User: The target is a DUF2845 domain-containing protein from Pseudomonadaceae.

Target sequence: MQLTRNAVTLLVTAVLAVINTSAYASMRCSNGIISEGDSTLVVLDKCGEPASSQTIPPVIGANGLPQNNSVTIENWVYGPDNGASRYLKFIDGKLVKIETRR

Starting nanobody, numbered sequentially: QLQLVESGGGLVQAGGSMRLSCAASGTLSLYSKGWHRQAPGKQRELVARIIGDITSYDDSVKGRFTISRDNTKNTVYLQMNSLKVEDTAVYYCAARPRTTGISYEPGPDYWGQGTQVTVSS

All structures and binding effects here are predicted from modelled interfaces, not measured.

Identify the impact of R98Y with S103N on this binder's predicted binding strength.

Reply: Predicted binding strength decreases. Originally, binder Arg98 forms a salt bridge with target Glu49, and binder Ser103 hydrogen-bonds to target Ser30. The variant cannot be placed reliably. Losing the charge pair may hurt, but the swaps' effects are inseparable here. The starting design remains the baseline.

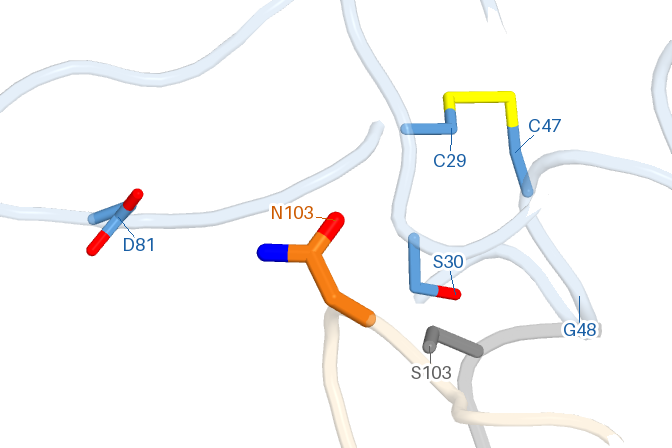
S103N near target Cys29 and Ser30, with the old side chain gray, the new one orange and target residues blue. Dashes in these pictures mark polar contacts in a single prediction; the text goes by what most predictions agree on, which may be fewer bonds.

User: Does I54L improve complementarity at the interface?

Reply: No, predicted binding is about the same, so the baseline stays. Binder Ile54 rests against target Pro50, Ser53 and Trp76. With leucine, the pose shifts and the side chain meets target Leu44 and Pro50, apparently an even trade.

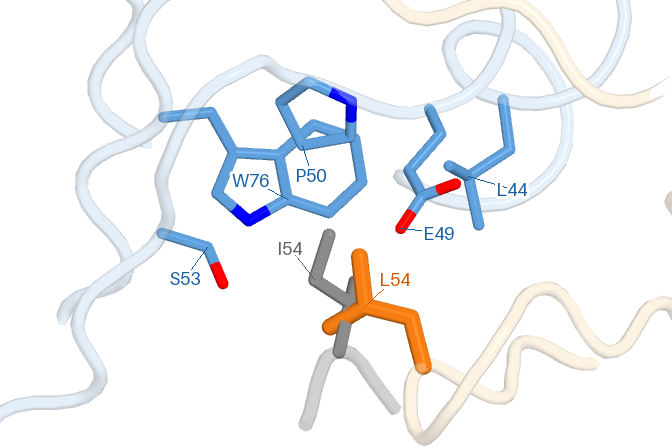
I54L among target Leu44, Pro50, Ser53 and Trp76.

User: Is the variant with S56F and E105D expected to bind less well than the baseline?

Reply: Yes, it is predicted to bind less well, and neither swap is kept. Binder Ser56 lies against target Thr40 and Leu41, while binder Glu105 touches target Asp45, their backbones hydrogen-bonded. No dependable pose emerges afterward. Phenylalanine may be too bulky, though aspartate could contribute.

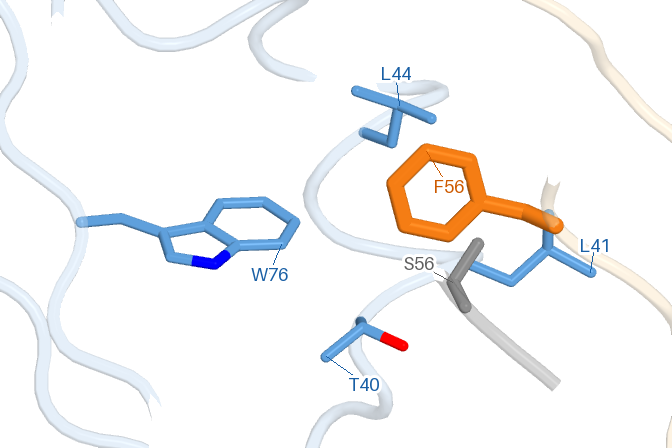
S56F beside target Thr40, Leu41 and Leu44.

User: What happens to binding if we go with R98Y and E105P?

Reply: It is predicted to weaken, so the baseline holds. Tyrosine cannot keep the salt bridge to target Glu49, and proline may disturb the backbone pairing with target Asp45. Both are inferences, since the variant's placement is uncertain.

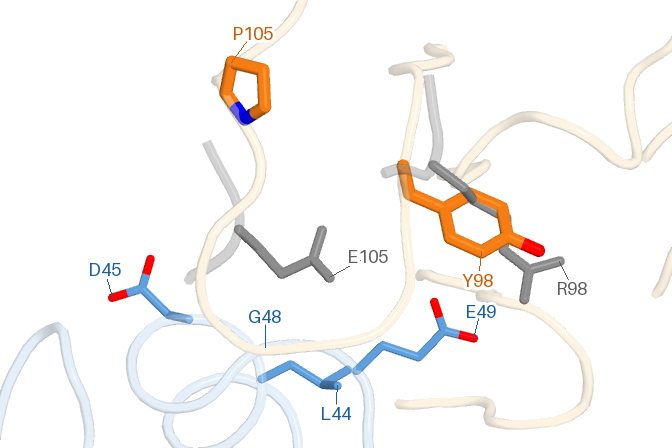
E105P and R98Y laid onto the baseline pose near target Asp45 and Glu49.

User: Could E105G boost predicted affinity for the target?

Reply: No, predicted binding stays level, and Glu105 remains. Binder Gly105 gives up target Asp45 and hydrogen-bonds through its backbone to target Asn31, while binder Ser103 loses its bond to target Ser30. The glutamate side chain seems dispensable.

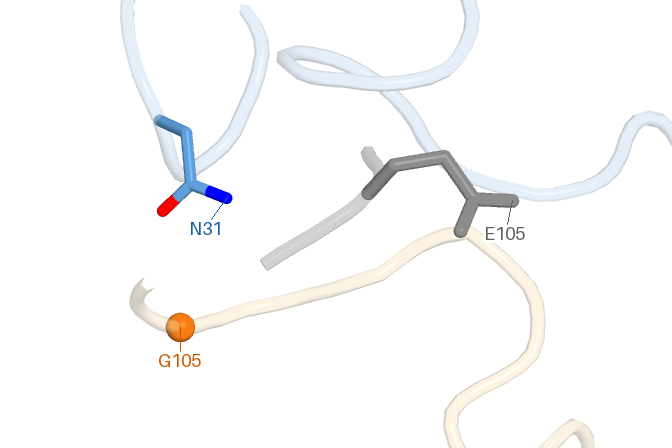
E105G near target Asn31, with the old binder laid onto the new pose.

User: Identify the impact of I51R together with I54Y.

Reply: Computed binding strength decreases, and both swaps are dropped. In the binder's CDR2 loop, Ile51 contacts target Leu44 and Glu49, and Ile54 contacts target Pro50, Ser53 and Trp76. The variant has no clear docking position. Larger, more polar residues may fit this partly hydrophobic surface poorly.

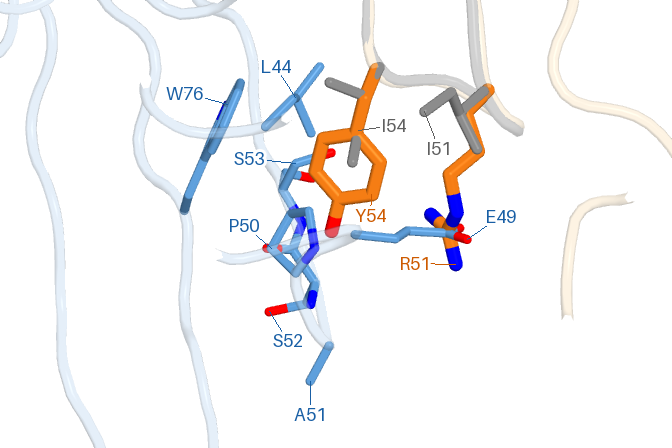
I51R and I54Y laid onto the baseline pose near target Leu44, Glu49, Pro50 and Trp76.

User: Does I51L alone improve the fit?

Reply: No, predicted binding worsens, so Ile51 stays. Its packing against target Leu44 and Glu49 gives way to an uncertain pose. Leucine matches isoleucine in size but branches differently, suggesting that shape matters here.

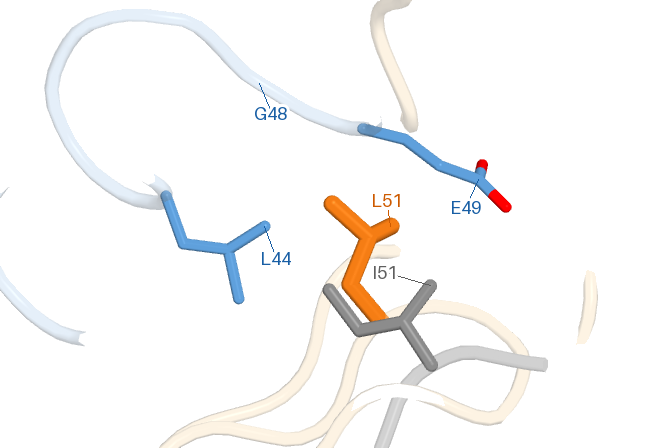
I51L beside target Leu44, Gly48 and Glu49.

User: Would one expect S103G with G107L to bind less well than the baseline?

Reply: No, far better binding is expected, and this becomes the baseline. In CDR3, Gly103 loses serine's hydrogen bond and only grazes target Cys29 and Ser30. Binder Leu107 brushes target Asn31, where glycine had no steady contact.

The pose shifts: binder Leu46 gains packing against target Asp45, binder Ile51 reaches target Gly48, and binder Arg96 hydrogen-bonds to the target's Asp45 backbone. Binder Tyr104 leaves target Asn31. The gain plausibly comes from this reseating, though neither swap can be credited alone.

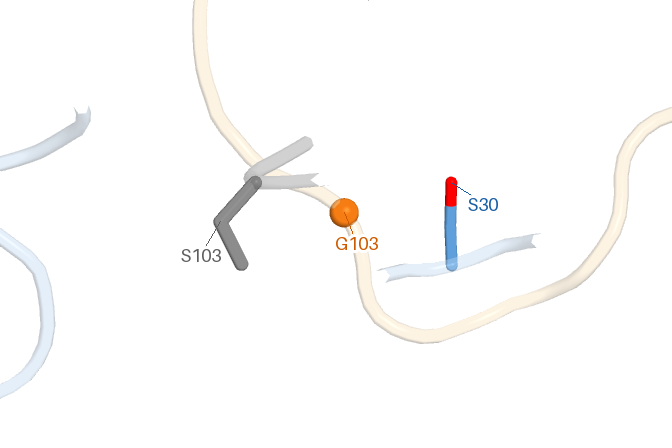
S103G near target Ser30, with the old binder laid onto the new pose.

User: What happens if the next step is S56M with G103T?

Reply: Predicted binding gets much weaker, so neither is kept. Binder Ser56 now nestles against target Thr40 and Leu41, hydrogen-bonding to the former and to the latter's backbone. The variant finds no reliable pose. Methionine may crowd that spot, or threonine may restrict the loop near target Cys29 and Ser30.

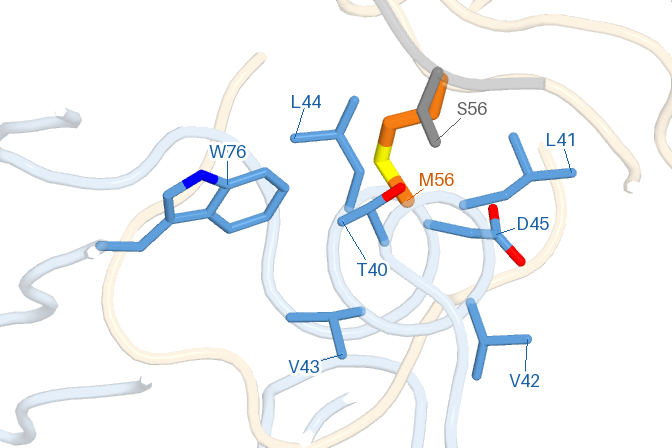
S56M laid onto the baseline pose near target Thr40, Leu41 and Leu44.

User: Could I54N with S56N boost modelled affinity?

Reply: No, it is predicted to reduce binding sharply, and the baseline stands. With no trustworthy pose, the causes are inferred: binder Asn54 puts a polar group where isoleucine covered target Leu44 and Pro50, and binder Asn56 may be too large beside target Thr40 and Leu41.

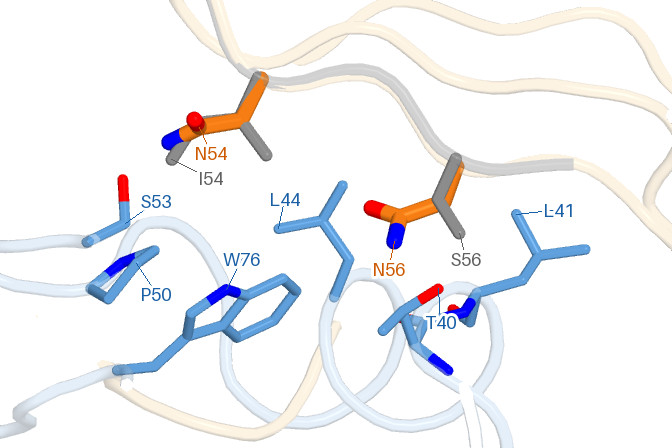
I54N and S56N laid onto the baseline pose near target Thr40, Leu41, Leu44 and Pro50.

User: Identify the impact of Y104G on computed binding strength.

Reply: Predicted binding strength increases, making this the baseline. Binder residue 104 only skims target Ser30 before and after, but binder Ile102 gains contact with target Cys29. Removing the ring may let the loop settle closer.

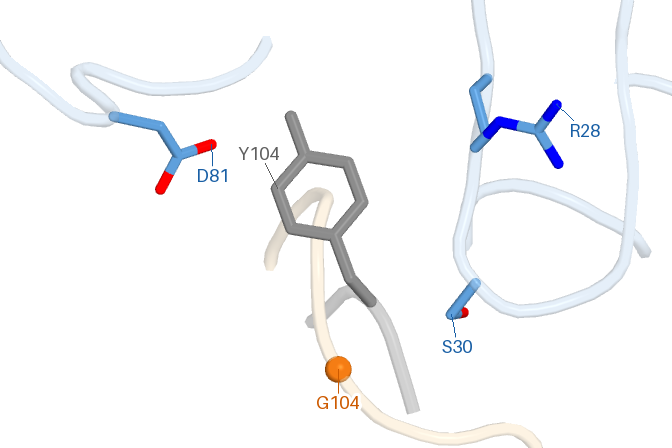
Y104G near target Arg28, Ser30 and Asp81.

User: Does S56Y improve complementarity?

Reply: No, modelled binding worsens greatly, and the swap is dropped. Serine's packing and hydrogen bonds at target Thr40 and Leu41 give way to no convincing arrangement. This isolated swap suggests there is little room against the target helix.

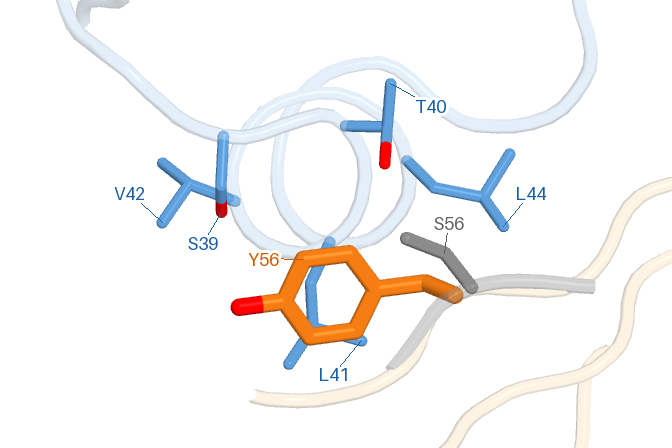
S56Y laid onto the baseline pose near target Thr40, Leu41 and Leu44.

User: Is the S56A variant expected to bind less well than the baseline?

Reply: No, it is predicted to bind better, and Ala56 joins the baseline. It gives up serine's hydrogen bonds but still touches target Thr40 and Leu41, and adds Leu44. A small nonpolar group apparently suits this helix face better than a hydroxyl.

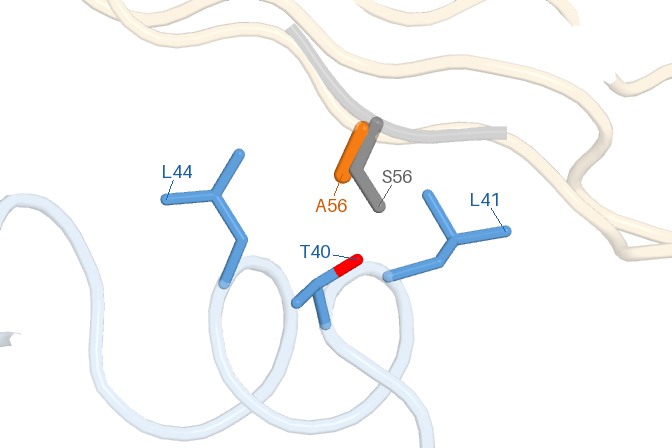
S56A beside target Thr40, Leu41 and Leu44.

User: What happens to binding with G104S?

Reply: It is predicted to be roughly unchanged, so Gly104 stays. Either residue makes only glancing contact with target Ser30, so the earlier gain probably does not depend on glycine's special flexibility.

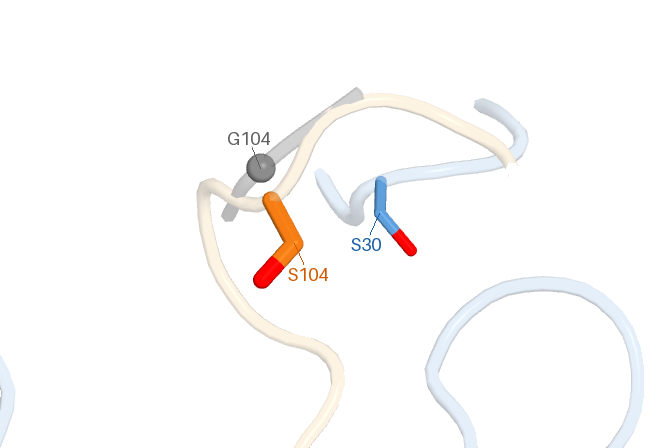
G104S near target Ser30.

User: Could I54L boost predicted affinity on this baseline?

Reply: No, computed binding stays level, and Ile54 is retained. Both side chains lie against target Leu44, Pro50 and Trp76, a hydrophobic patch that seems to accept either shape.

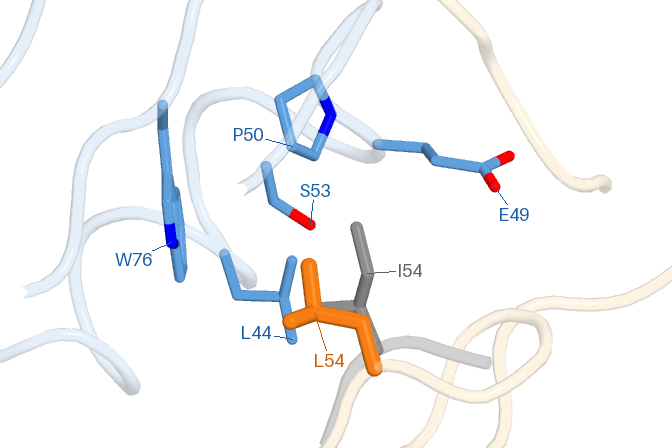
I54L among target Leu44, Pro50 and Trp76.

User: Identify the impact of R98V.

Reply: Predicted binding strength falls steeply, so Arg98 stays. Short, uncharged valine cannot form the salt bridge to target Glu49, and the binder is no longer placed reliably. That charge pair probably helps anchor CDR3.

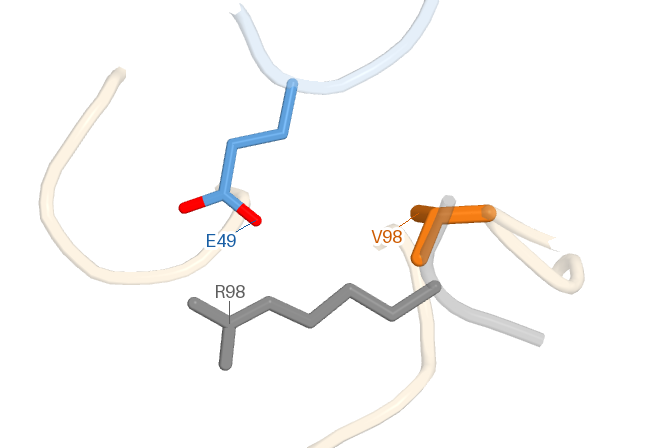
R98V laid onto the baseline pose near target Glu49.

User: Which design is best overall, and what does this target want from a binder?

Reply: The best carries S56A, S103G, Y104G and G107L, and is predicted to bind far better than the start, with a confidently modelled interface.

Its sequence: QLQLVESGGGLVQAGGSMRLSCAASGTLSLYSKGWHRQAPGKQRELVARIIGDITAYDDSVKGRFTISRDNTKNTVYLQMNSLKVEDTAVYYCAARPRTTGIGGEPLPDYWGQGTQVTVSS

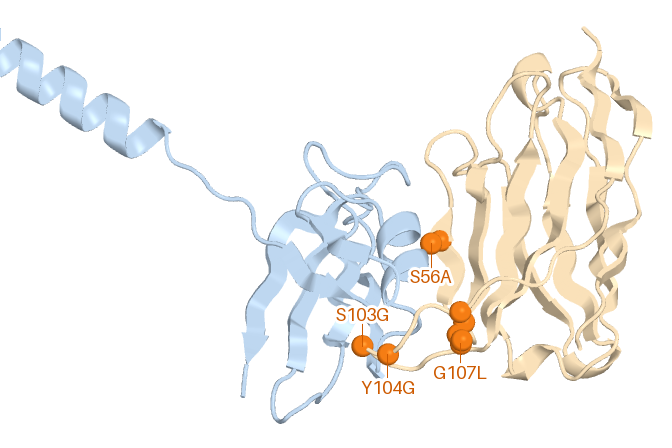
The whole final complex, with the target pale blue, the binder pale orange and side chains that differ from the start as orange spheres.

The predictions favor hydrophobic cover over target Leu41, Leu44, Pro50 and Trp76, supplied by binder Leu46, Ile51, Ile54 and Ala56. Position 51 prefers isoleucine to leucine, 54 accepts either, and 56 does best small and nonpolar.

Salt bridges surround this patch: binder Arg98 with target Glu49, binder Arg49 and Arg96 with target Asp45, and binder Asp59 with target Lys94. Of these, only Arg98 is tested by swaps.

In CDR3, the predictions favor Gly103 together with Leu107, and a small residue at 104. In that loop, binder Ile102 lies against target Met27, Cys29 and Tyr78, binder Pro106 meets target Asn31, and binder Thr99 pairs backbones with target Glu49.

They disfavor bulk at binder position 56, replacing Arg98 and, on the weaker evidence of paired swaps, polar residues at 51 and 54.